Designing an antibody Fv against a Spirochaetota integrase

The surface this antibody covers lies on an integrase from Spirochaetota, possibly a single domain of it. It comprises a helix face mixing charged, aromatic and aliphatic side chains, and the nearby C-terminal loop.

Target sequence: MSAIETMLQNEYKRLYHRVTLLKEECFQRPKGSLAVKKRGNGSYMYLVKRENGKVVTEYIGKSGAWKAKGVEAKILERRRYEAELKEAEGQIMKLRKMMKASGVFFIEPSR

Starting design: VH: EVQLQQSGAELVKAGASVKLSCPASGLSVTDLYSHWVKQRPEQGLEWIGRIDPKKGDTKFDPKFQGKATITADTSSNTAYLQLSSLTSEDTAVYYCARELFGYFFYWGQGTTLTVSS VL: DIQMTQSSSSFSVSLGDRVTITCKATEDVFIFLAWYQQKPGSAPRLLISGTGYRRTGVPSRFSGSGSGKDYTLSITSLQTEDVATYYCQQLLYYPWTFGGGTKLEIK

Folding the sequences together gives this model.
């Protein structure tokens, strides 16, 4: 195996494992949108998500409370990881095209 | 939060069959492949097999072919391991695990199976 | 089947030690190798995927390396909470076999 083939395979494996870790980071965090409803003197936060094809709304707490802040932070973290994942998946797609054009094979885990 | 809450301990007579369950919360049973792992007392870990919950196809270590059956039920969000013709060699802790992109990120707490004569 | 061999079944260690645990495969597993920590009464915990990729929340004193058939897990500055059994696993070719485990014991 040539040095260039080794370098391409190592970069592919690096991206493959980065995608794996980013998927785990996304998976551990809540998915959905935040909605705020004003009622009287307060603002109340809800998580709007899709479960089994249906829109489900879950009350989180008063806007600004520690519980609501915690959930909001994790949703924003998930969105950050989703953006990184999309970028990494684009990079792995480009690398696959380069490897195919160069006749380099790659190894993936059994699925 | 992903949790795999395996069924409780089982005491079963030799020659019988048992079905162990691994209900999941925080993920759908169809999201990730389900794997089963055996650990006998003071022994190492043994991979039993896995199921693709969408297609229902399975893979097994040859040592467990004919001994183990793996199924998944989307309506109950649960993966199952059935063991037949139990012997003392089947006395072990059985773990379920979920594979994310080829690695076991999520594990159940284990189910202890004791096979009595 | 690919056999995974951890050459030592146990180590007697002291706090603060550097410990190296080895794992040898009968075939090239192309870095598709994981390391797990298991404490008595608990499920295994994934520490490292892809030979050297630490899972989030795993202390930096854990590191992995290797290629081909030969892989290692290193623990620097051993802590009391690191006393456990460590397993390697190849995840390239079915069946996805584990090593026999290496138990760390305090001297």
């Amino acid at each position: 195996m040539s040095a260039i083939e080794t370098m391409l395979q190592n970069e592919y494996k690096r991206l493959y494992h980065r995608v794996t870790l980013l998927k785990e980071e996304c998976f551990q965090r809540p998915k959905g949108s935040l909605a705020v409803k004003k009622r009287g003197n307060g603002s109340y936060m809800y998580l709007v998500k899709r479960e089994n094809g249906k829109v489900v709304t879950e009350y989180i707490g008063k806007s600004g409370a520690w519980k609501a802040k915690g959930v909001e932070a994790k949703i924003l973290e998930r969105r950050r990881y989703e953006a990184e994942l999309k970028e990494a998946e684009g990079q792995i797609m480009k690398l696959r095209k380069m490897m195919k054009a160069s006749g380099v094979f790659f190894i993936e885990p059994s699925r | 939060e992903v949790q795999l809450q395996q069924s409780g301990a089982e005491l079963v007579k030799a020659g019988a069959s048992v079905k162990l369950s691994c209900p999941a919360s925080g993920l759908s049973v169809t999201d990730l492949y389900s794997h089963w792992v055996k650990q006998r007392p003071e022994q190492g870990l043994e991979w039993i097999g896995r199921i693709d919950p969408k297609k229902g196809d399975t893979k097994f270590d040859p040592k467990f072919q004919g001994k183990a059956t793996i199924t998944a039920d989307t309506s109950s969000n649960t993966a199952y391991l059935q063991l037949s013709s139990l012997t003392s060699e089947d006395t072990a802790v059985y773990y379920c695990a979920r594979e994310l992109f080829g690695y076991f990120f999520y594990w159940g707490q284990g189910t202890t199976l004791t096979v009595s004569s | 089947d690919i056999q995974m061999t951890q050459s030592s079944s146990s180590f007697s260690v002291s706090l603060g030690d550097r410990v190296t645990i080895t794992c040898k495969a009968t075939e090239d597993v192309f870095i598709f190798l994981a390391w797990y920590q298991q404490k008595p009464g608990s499920a295994p915990r994934l520490l490292i995927s892809g030979t050297g990729y630490r899972r989030t929340g795993v202390p930096s004193r854990f590191s992995g390396s290797g290629s081909g058939k030969d892989y290692t897990l290193s623990i620097t500055s051993l802590q009391t909470e690191d006393v456990a059994t460590y397993y390697c696993q190849q995840l390239l070719y079915y069946p996805w076999t584990f090593g026999g485990g290496t138990k760390l014991e305090i001297k």

All structures and binding effects here are computed, and only experiments could confirm them. Numbering runs sequentially along each chain, not by an antibody scheme. Binder residues are marked VH or VL, and unmarked residues belong to the target.

1. What happens when VH Y33D in CDR-H1 joins VH L100F, F101Y and G102Y in CDR-H3? Predicted binding is stronger. None of the original four holds a steady target contact, but in a shifted pose every replacement does. VH D33 forms a salt bridge with R111, and VH F100 lies against K23, E24 and F27. VH Y101 meets T20 and hydrogen-bonds to K23, while VH Y102 spans Y16, P109 and R111. The added aromatic surface plausibly helps the binder hold helix and loop together, though no substitution can be credited alone. This becomes the working design.

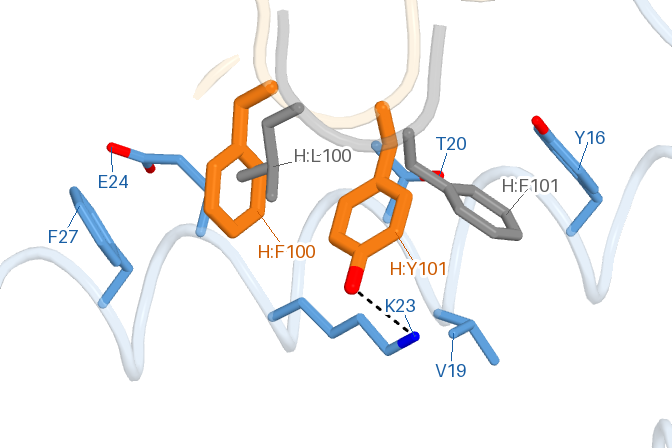
VH F101Y and L100F near target T20, K23, E24 and F27, with old side chains gray, new ones orange and target residues blue. Throughout, dashed lines are the polar contacts of just the one model drawn; a bond that most other predictions lack is treated as absent in the text.

2. How does the design respond to VH L32S and F105L with VL Y53E and L92Q? The calculation strongly disfavors this candidate, and it is dropped. Beforehand, VH L32 touches F27, VH F105 covers T20, L21 and E24, VL Y53 rests on R14 and H17, and VL L92 bonds backbone to backbone with S110. No reliable pose emerges afterward, so lost hydrophobic packing is only a possible explanation.

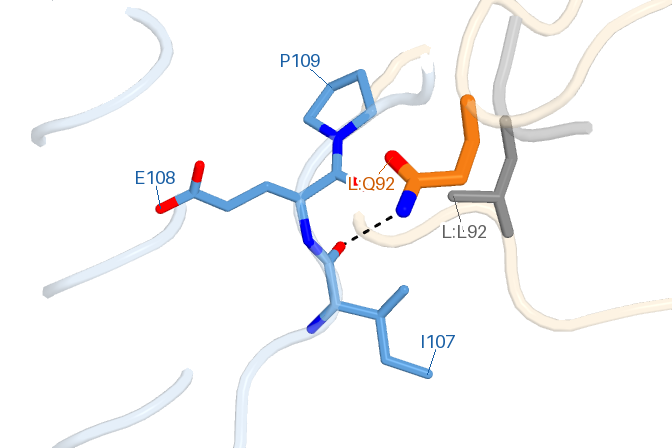
VL L92Q beside target I107, E108 and P109.

3. What comes of pairing VH F105I with VL F32E? The pair is predicted to weaken binding and is not kept. In CDR-L1, VL F32 nestles among Y16, H17, I107, E108 and P109, whereas glutamate retains only P109. VH I105 keeps E24 but gives up T20 and L21. An acid probably fills the ring's niche poorly, especially near E108, although either substitution could contribute.

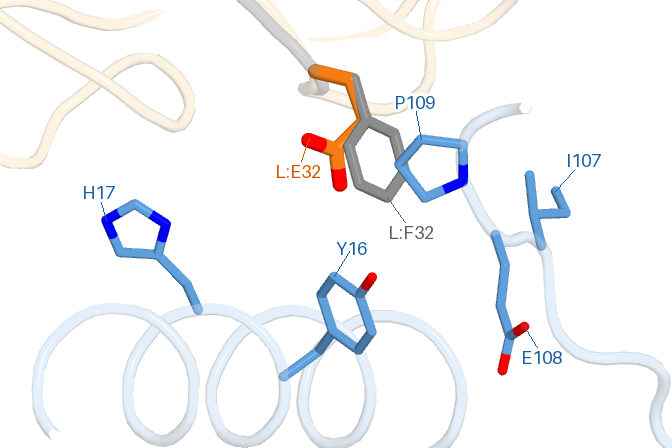
VL F32E among target Y16, H17, I107, E108 and P109.

4. And if VH F105P comes with VL L92K? Predicted binding is about the same, so the working design stands. Proline surrenders the phenylalanine's contacts with T20, L21 and E24. In CDR-L3, lysine keeps a backbone hydrogen bond to S110 and adds packing against I107, while VL F30 gains Y12 and K13. Gains and losses may cancel, and the ring at VH 105 appears dispensable in this setting.

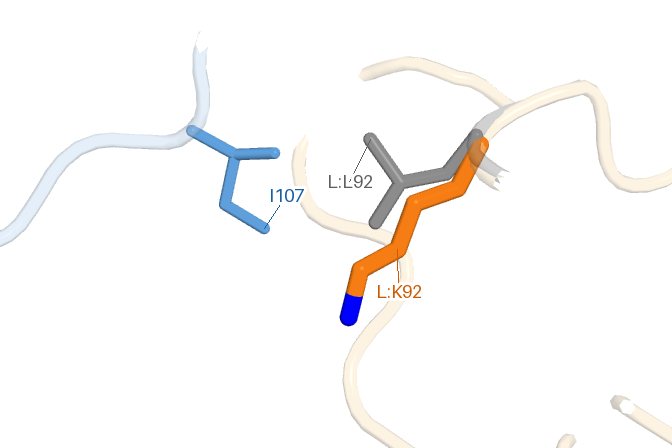
VL L92K next to target I107, with the old binder laid onto the new pose.

5. What does VL Y53D do alone? It is inferior by the score, and tyrosine stays. This CDR-L2 ring lies against R14 and H17, while aspartate touches L21 instead, and VL F32 loses E108. An acid might seem a natural partner for R14, but no salt bridge appears. The short carboxylate probably cannot replace the ring's reach and flat surface.

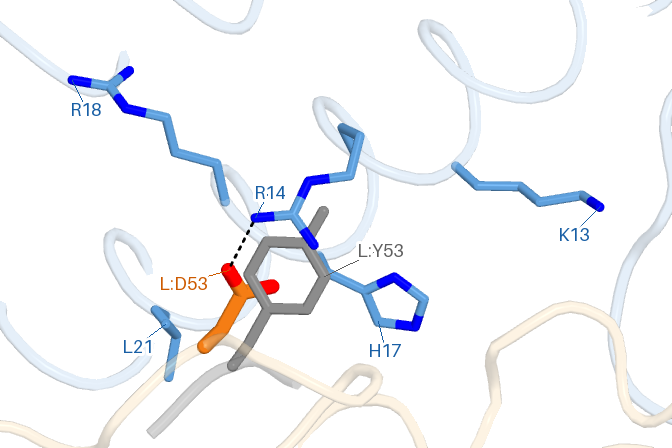
VL Y53D facing target R14, H17 and L21.

6. How do VH F100L, Y101F and Y103L fare together with VL I31G? The calculation has no clear preference, and none is carried forward. VH L100 reaches K23, E24 and F27 just as phenylalanine does. VH F101 loses the K23 hydrogen bond but settles against Y16, V19 and T20, and VH L103 moves from H17 to T20. VL G31 loses K13 and only grazes H17. New hydrogen bonds to H17 from VH Y102 and VL S49 may compensate.

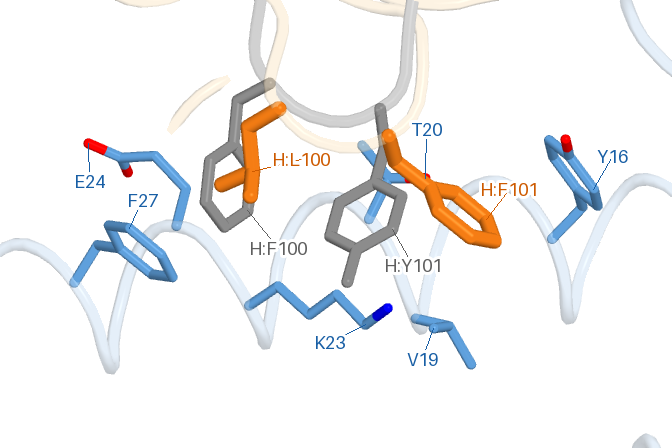
VH F100L and Y101F along target Y16, V19, T20, K23, E24 and F27.

7. What follows from VH F100M and Y106R plus VL L91Q and W96S? Predicted binding is far weaker, so the candidate is set aside. In the working design, VH F100 and VH Y106 both cover E24 and F27, with the tyrosine hydrogen-bonding to E24. VL L91 and VL W96 merely brush P109 and S110, respectively, but may support the binder's own loops. The new complex is too uncertain to show which change matters.

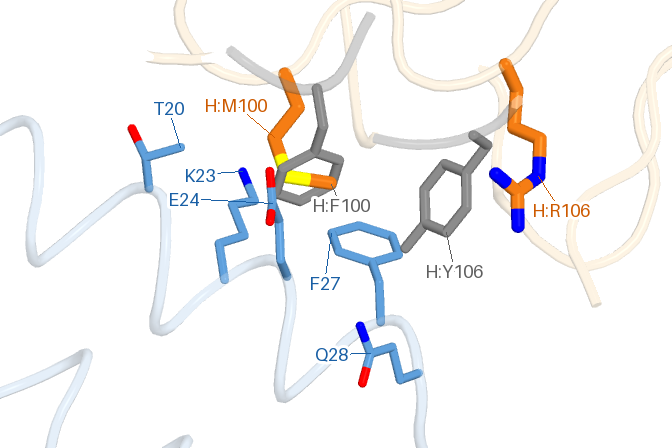
VH F100M and Y106R near target K23, E24, F27 and Q28.

8. Where do VH D52N and F100L with VL F30H and Y53H lead? They are roughly level by the score, leaving the working design unchanged. VH 52 has no lasting contact either way, and VH L100 keeps E24 and F27 but not K23. VL H30 retains I107 and adds a hydrogen bond to K13, while VL H53 trades R14 and H17 for L21. The VH D33 salt bridge to R111 disappears, perhaps offsetting the gains.

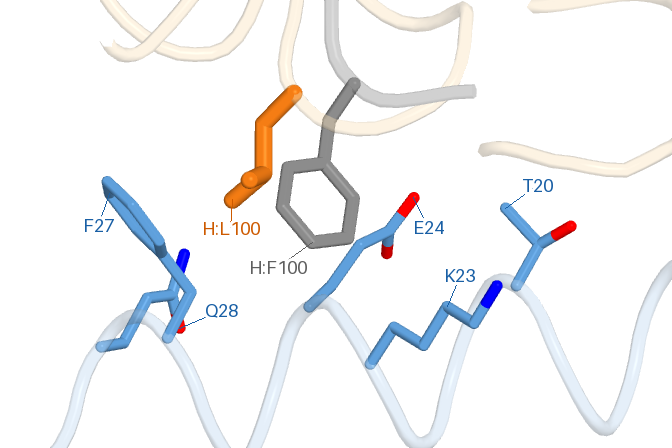
VH F100L beside target K23, E24 and F27.

9. What is the effect of VH D57E with VL S49T? These conservative substitutions are predicted to strengthen binding, and both enter the working design. Neither acid at VH 57, in CDR-H2, steadily touches the target. At framework position VL 49, threonine skims H17 and L21 just as serine does. The contacts do not explain the gain.

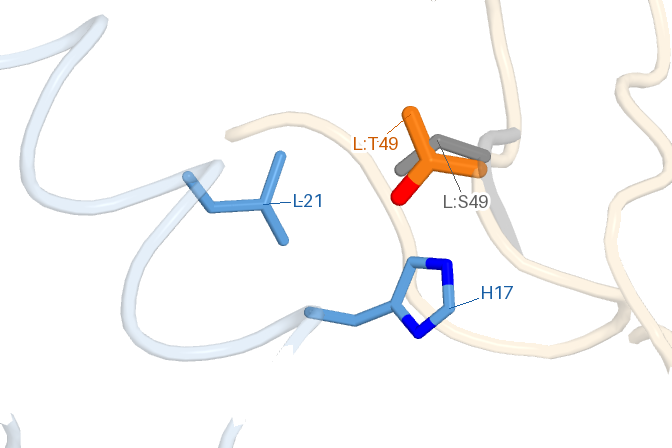
VL S49T near target H17 and L21.

10. How does the calculation treat VH Y103V with VL Y94F? It disfavors them, and both tyrosines remain. VH Y103 packs against H17 and hydrogen-bonds to it, whereas the short, nonpolar valine only brushes T20. VL F94 keeps R111 and adds S110, while VL F32 loses E108. Leaving H17 without its partner is a plausible cost, since the replacement hydrogen bonds seen with leucine in candidate 6 do not appear.

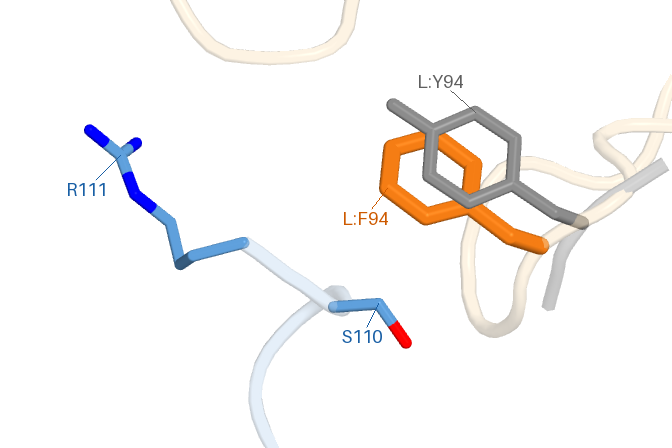
VL Y94F beside target S110 and R111.

11. What if the reversion VL T49S is combined with VL Y93S? Predicted binding is weaker, and the pair is discarded. Before and after, VL 49 makes only glancing contact with H17 and L21, as does VL 93 with S110. These contacts offer no reason for the decline.

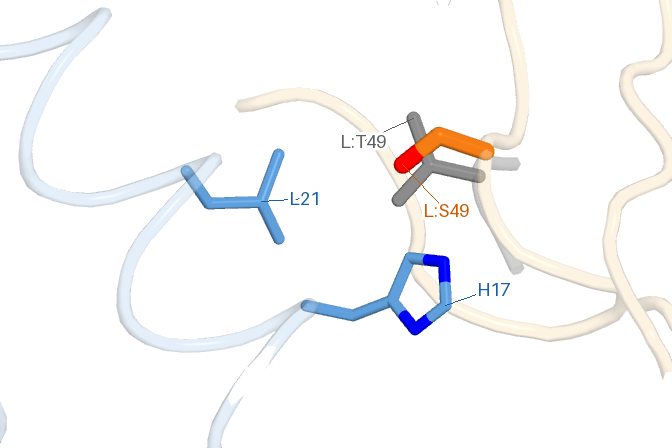
VL T49S alongside target H17 and L21.

12. What do VH E99K and Y102L bring to CDR-H3? The candidate is inferior by the score and is not adopted. VH E99 forms a salt bridge with R111, while lysine hardly reaches S110 and R111. VH L102 keeps the tyrosine's contacts with Y16 and P109 but also lets go of R111. Loosening both holds on this arginine may outweigh the new contacts that CDR-L3 makes with P109 and S110.

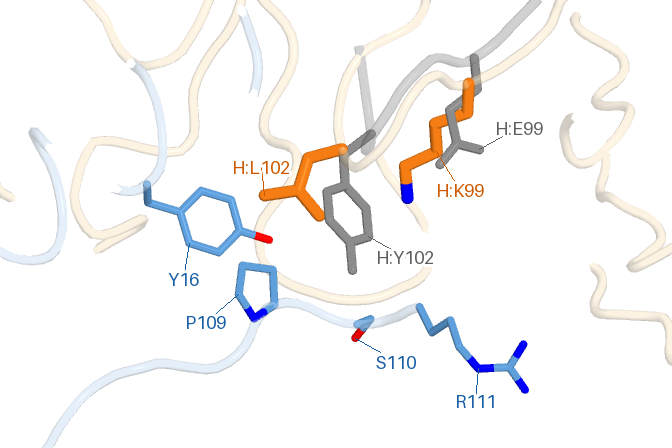
VH Y102L and E99K near target Y16, P109, S110 and R111.

13. How do VL F30G and F32Y play out in CDR-L1? They are predicted to weaken binding, so both phenylalanines stay. Glycine abandons I107, and tyrosine holds Y16 and P109 but loses H17, I107 and E108. The backbone hydrogen bond between VL L92 and S110 goes too. The hold on the target's loop seems to slacken, whether from the missing ring, the added hydroxyl or both.

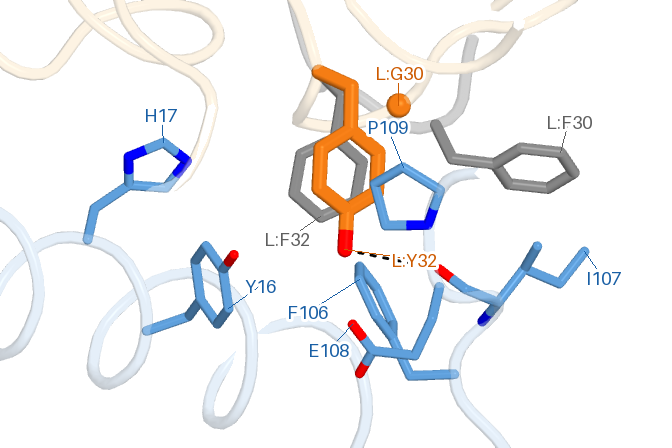
VL F32Y and F30G among target Y16, H17, I107, E108 and P109.

14. What results from VH L32F with VH R50N? Predicted binding is essentially unchanged, and neither is retained. Phenylalanine meets F27 as leucine does, and asparagine drops a marginal contact with R111. VH V2 takes over from VH D31 against F27, and VL R55 gains a salt bridge with E24. Extra bulk at VH 32 offers no evident advantage in this pairing.

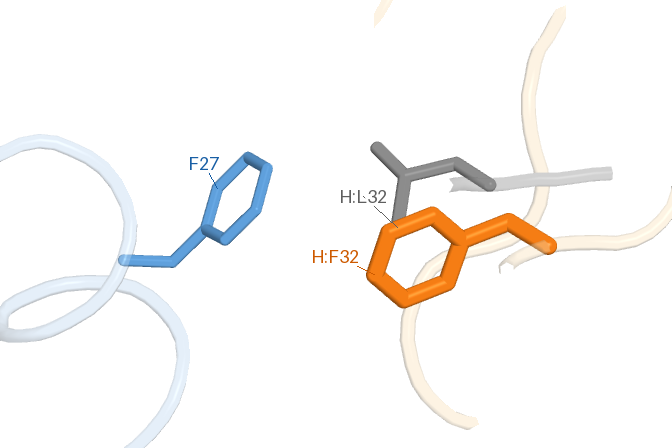
VH L32F next to target F27.

15. What happens when VH E99K and F105P meet VL T49S and Y93S? The calculation favors the combination, and all four join the working design. VH K99 exchanges the R111 salt bridge for a hydrogen bond to the S110 backbone, while VH D52 now pairs with R111. VH P105 leaves L21 and only grazes E24, as VH F100 gains T20. VL S49 loses its faint contacts, VL S93 still brushes S110, and VH Y103 releases H17. Each substitution has appeared in a neutral or disfavored candidate, so their effects seem to depend on context, perhaps through proline reshaping CDR-H3.

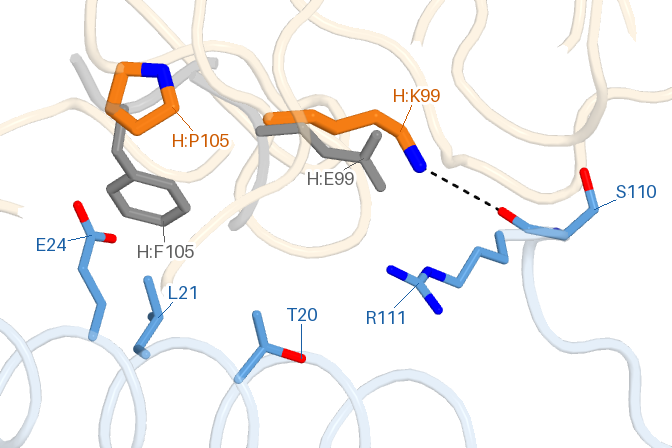
VH F105P and E99K with target T20, L21, E24, S110 and R111.

16. What does VL L92K do on its own in this background? It is superior by the score and is kept. The backbone-to-backbone hydrogen bond with S110 persists, and lysine adds contact with I107, as in candidate 4, probably through its long hydrocarbon stem. VH Y102 gains a hydrogen bond to T20, VH Y103 returns to H17 and VL F30 reaches K13. These gains apparently outweigh losing the VH D52 salt bridge, perhaps helped by VH R50 no longer sitting near the like-charged R111.

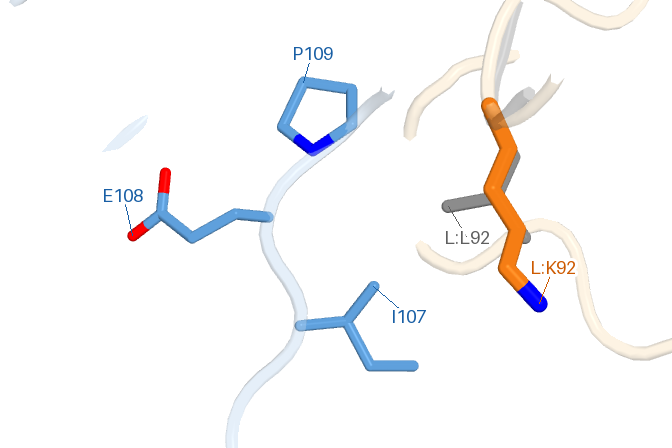
VL L92K beside target I107, E108 and P109.

Candidate 16 is the best design overall, with a confidently modelled interface and far stronger predicted binding than the start. It carries VH Y33D, D57E, E99K, L100F, F101Y, G102Y and F105P, plus VL L92K and Y93S.

Final design: VH: EVQLQQSGAELVKAGASVKLSCPASGLSVTDLDSHWVKQRPEQGLEWIGRIDPKKGETKFDPKFQGKATITADTSSNTAYLQLSSLTSEDTAVYYCARKFYYYFPYWGQGTTLTVSS VL: DIQMTQSSSSFSVSLGDRVTITCKATEDVFIFLAWYQQKPGSAPRLLISGTGYRRTGVPSRFSGSGSGKDYTLSITSLQTEDVATYYCQQLKSYPWTFGGGTKLEIK

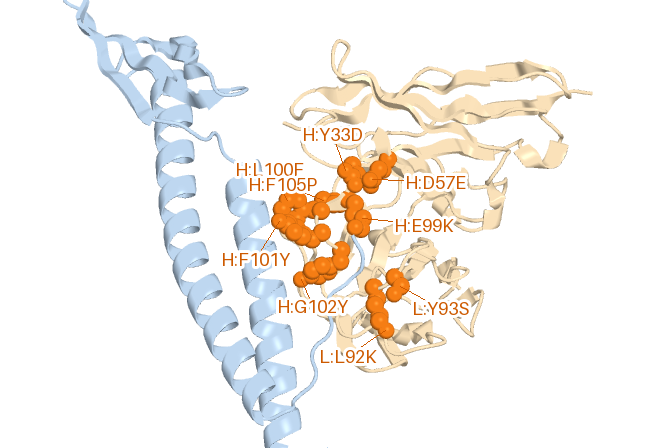
The whole final complex, with the target pale blue, the binder pale orange and side chains that differ from the start as orange spheres.

What, then, does this target want? Along the helix, the predictions favor a largely aromatic run at VH 100 to 103, covering Y16, H17, T20, K23, E24 and F27, with tyrosines supplying hydrogen bonds. Leucine at VH 100 is tolerated in some combinations, and either leucine or phenylalanine at VH 32 can meet F27. VL I31 and VL Y53 pack around H17, while VL R55 offers E24 a positive charge.

Toward the C-terminal loop, they favor phenylalanines at VL 30 and 32, a lysine at VL 92 that reaches I107 while its backbone holds S110, and VL W96 against S110 and R111. No particular salt bridge to R111 appears essential.

The predictions argue against aspartate at VL 53. Less certainly, because the substitutions come in groups, they also disfavor glutamate at VL 32, leucine at VH 102, valine at VH 103, and exchanging several hydrophobic interface residues for polar ones at once.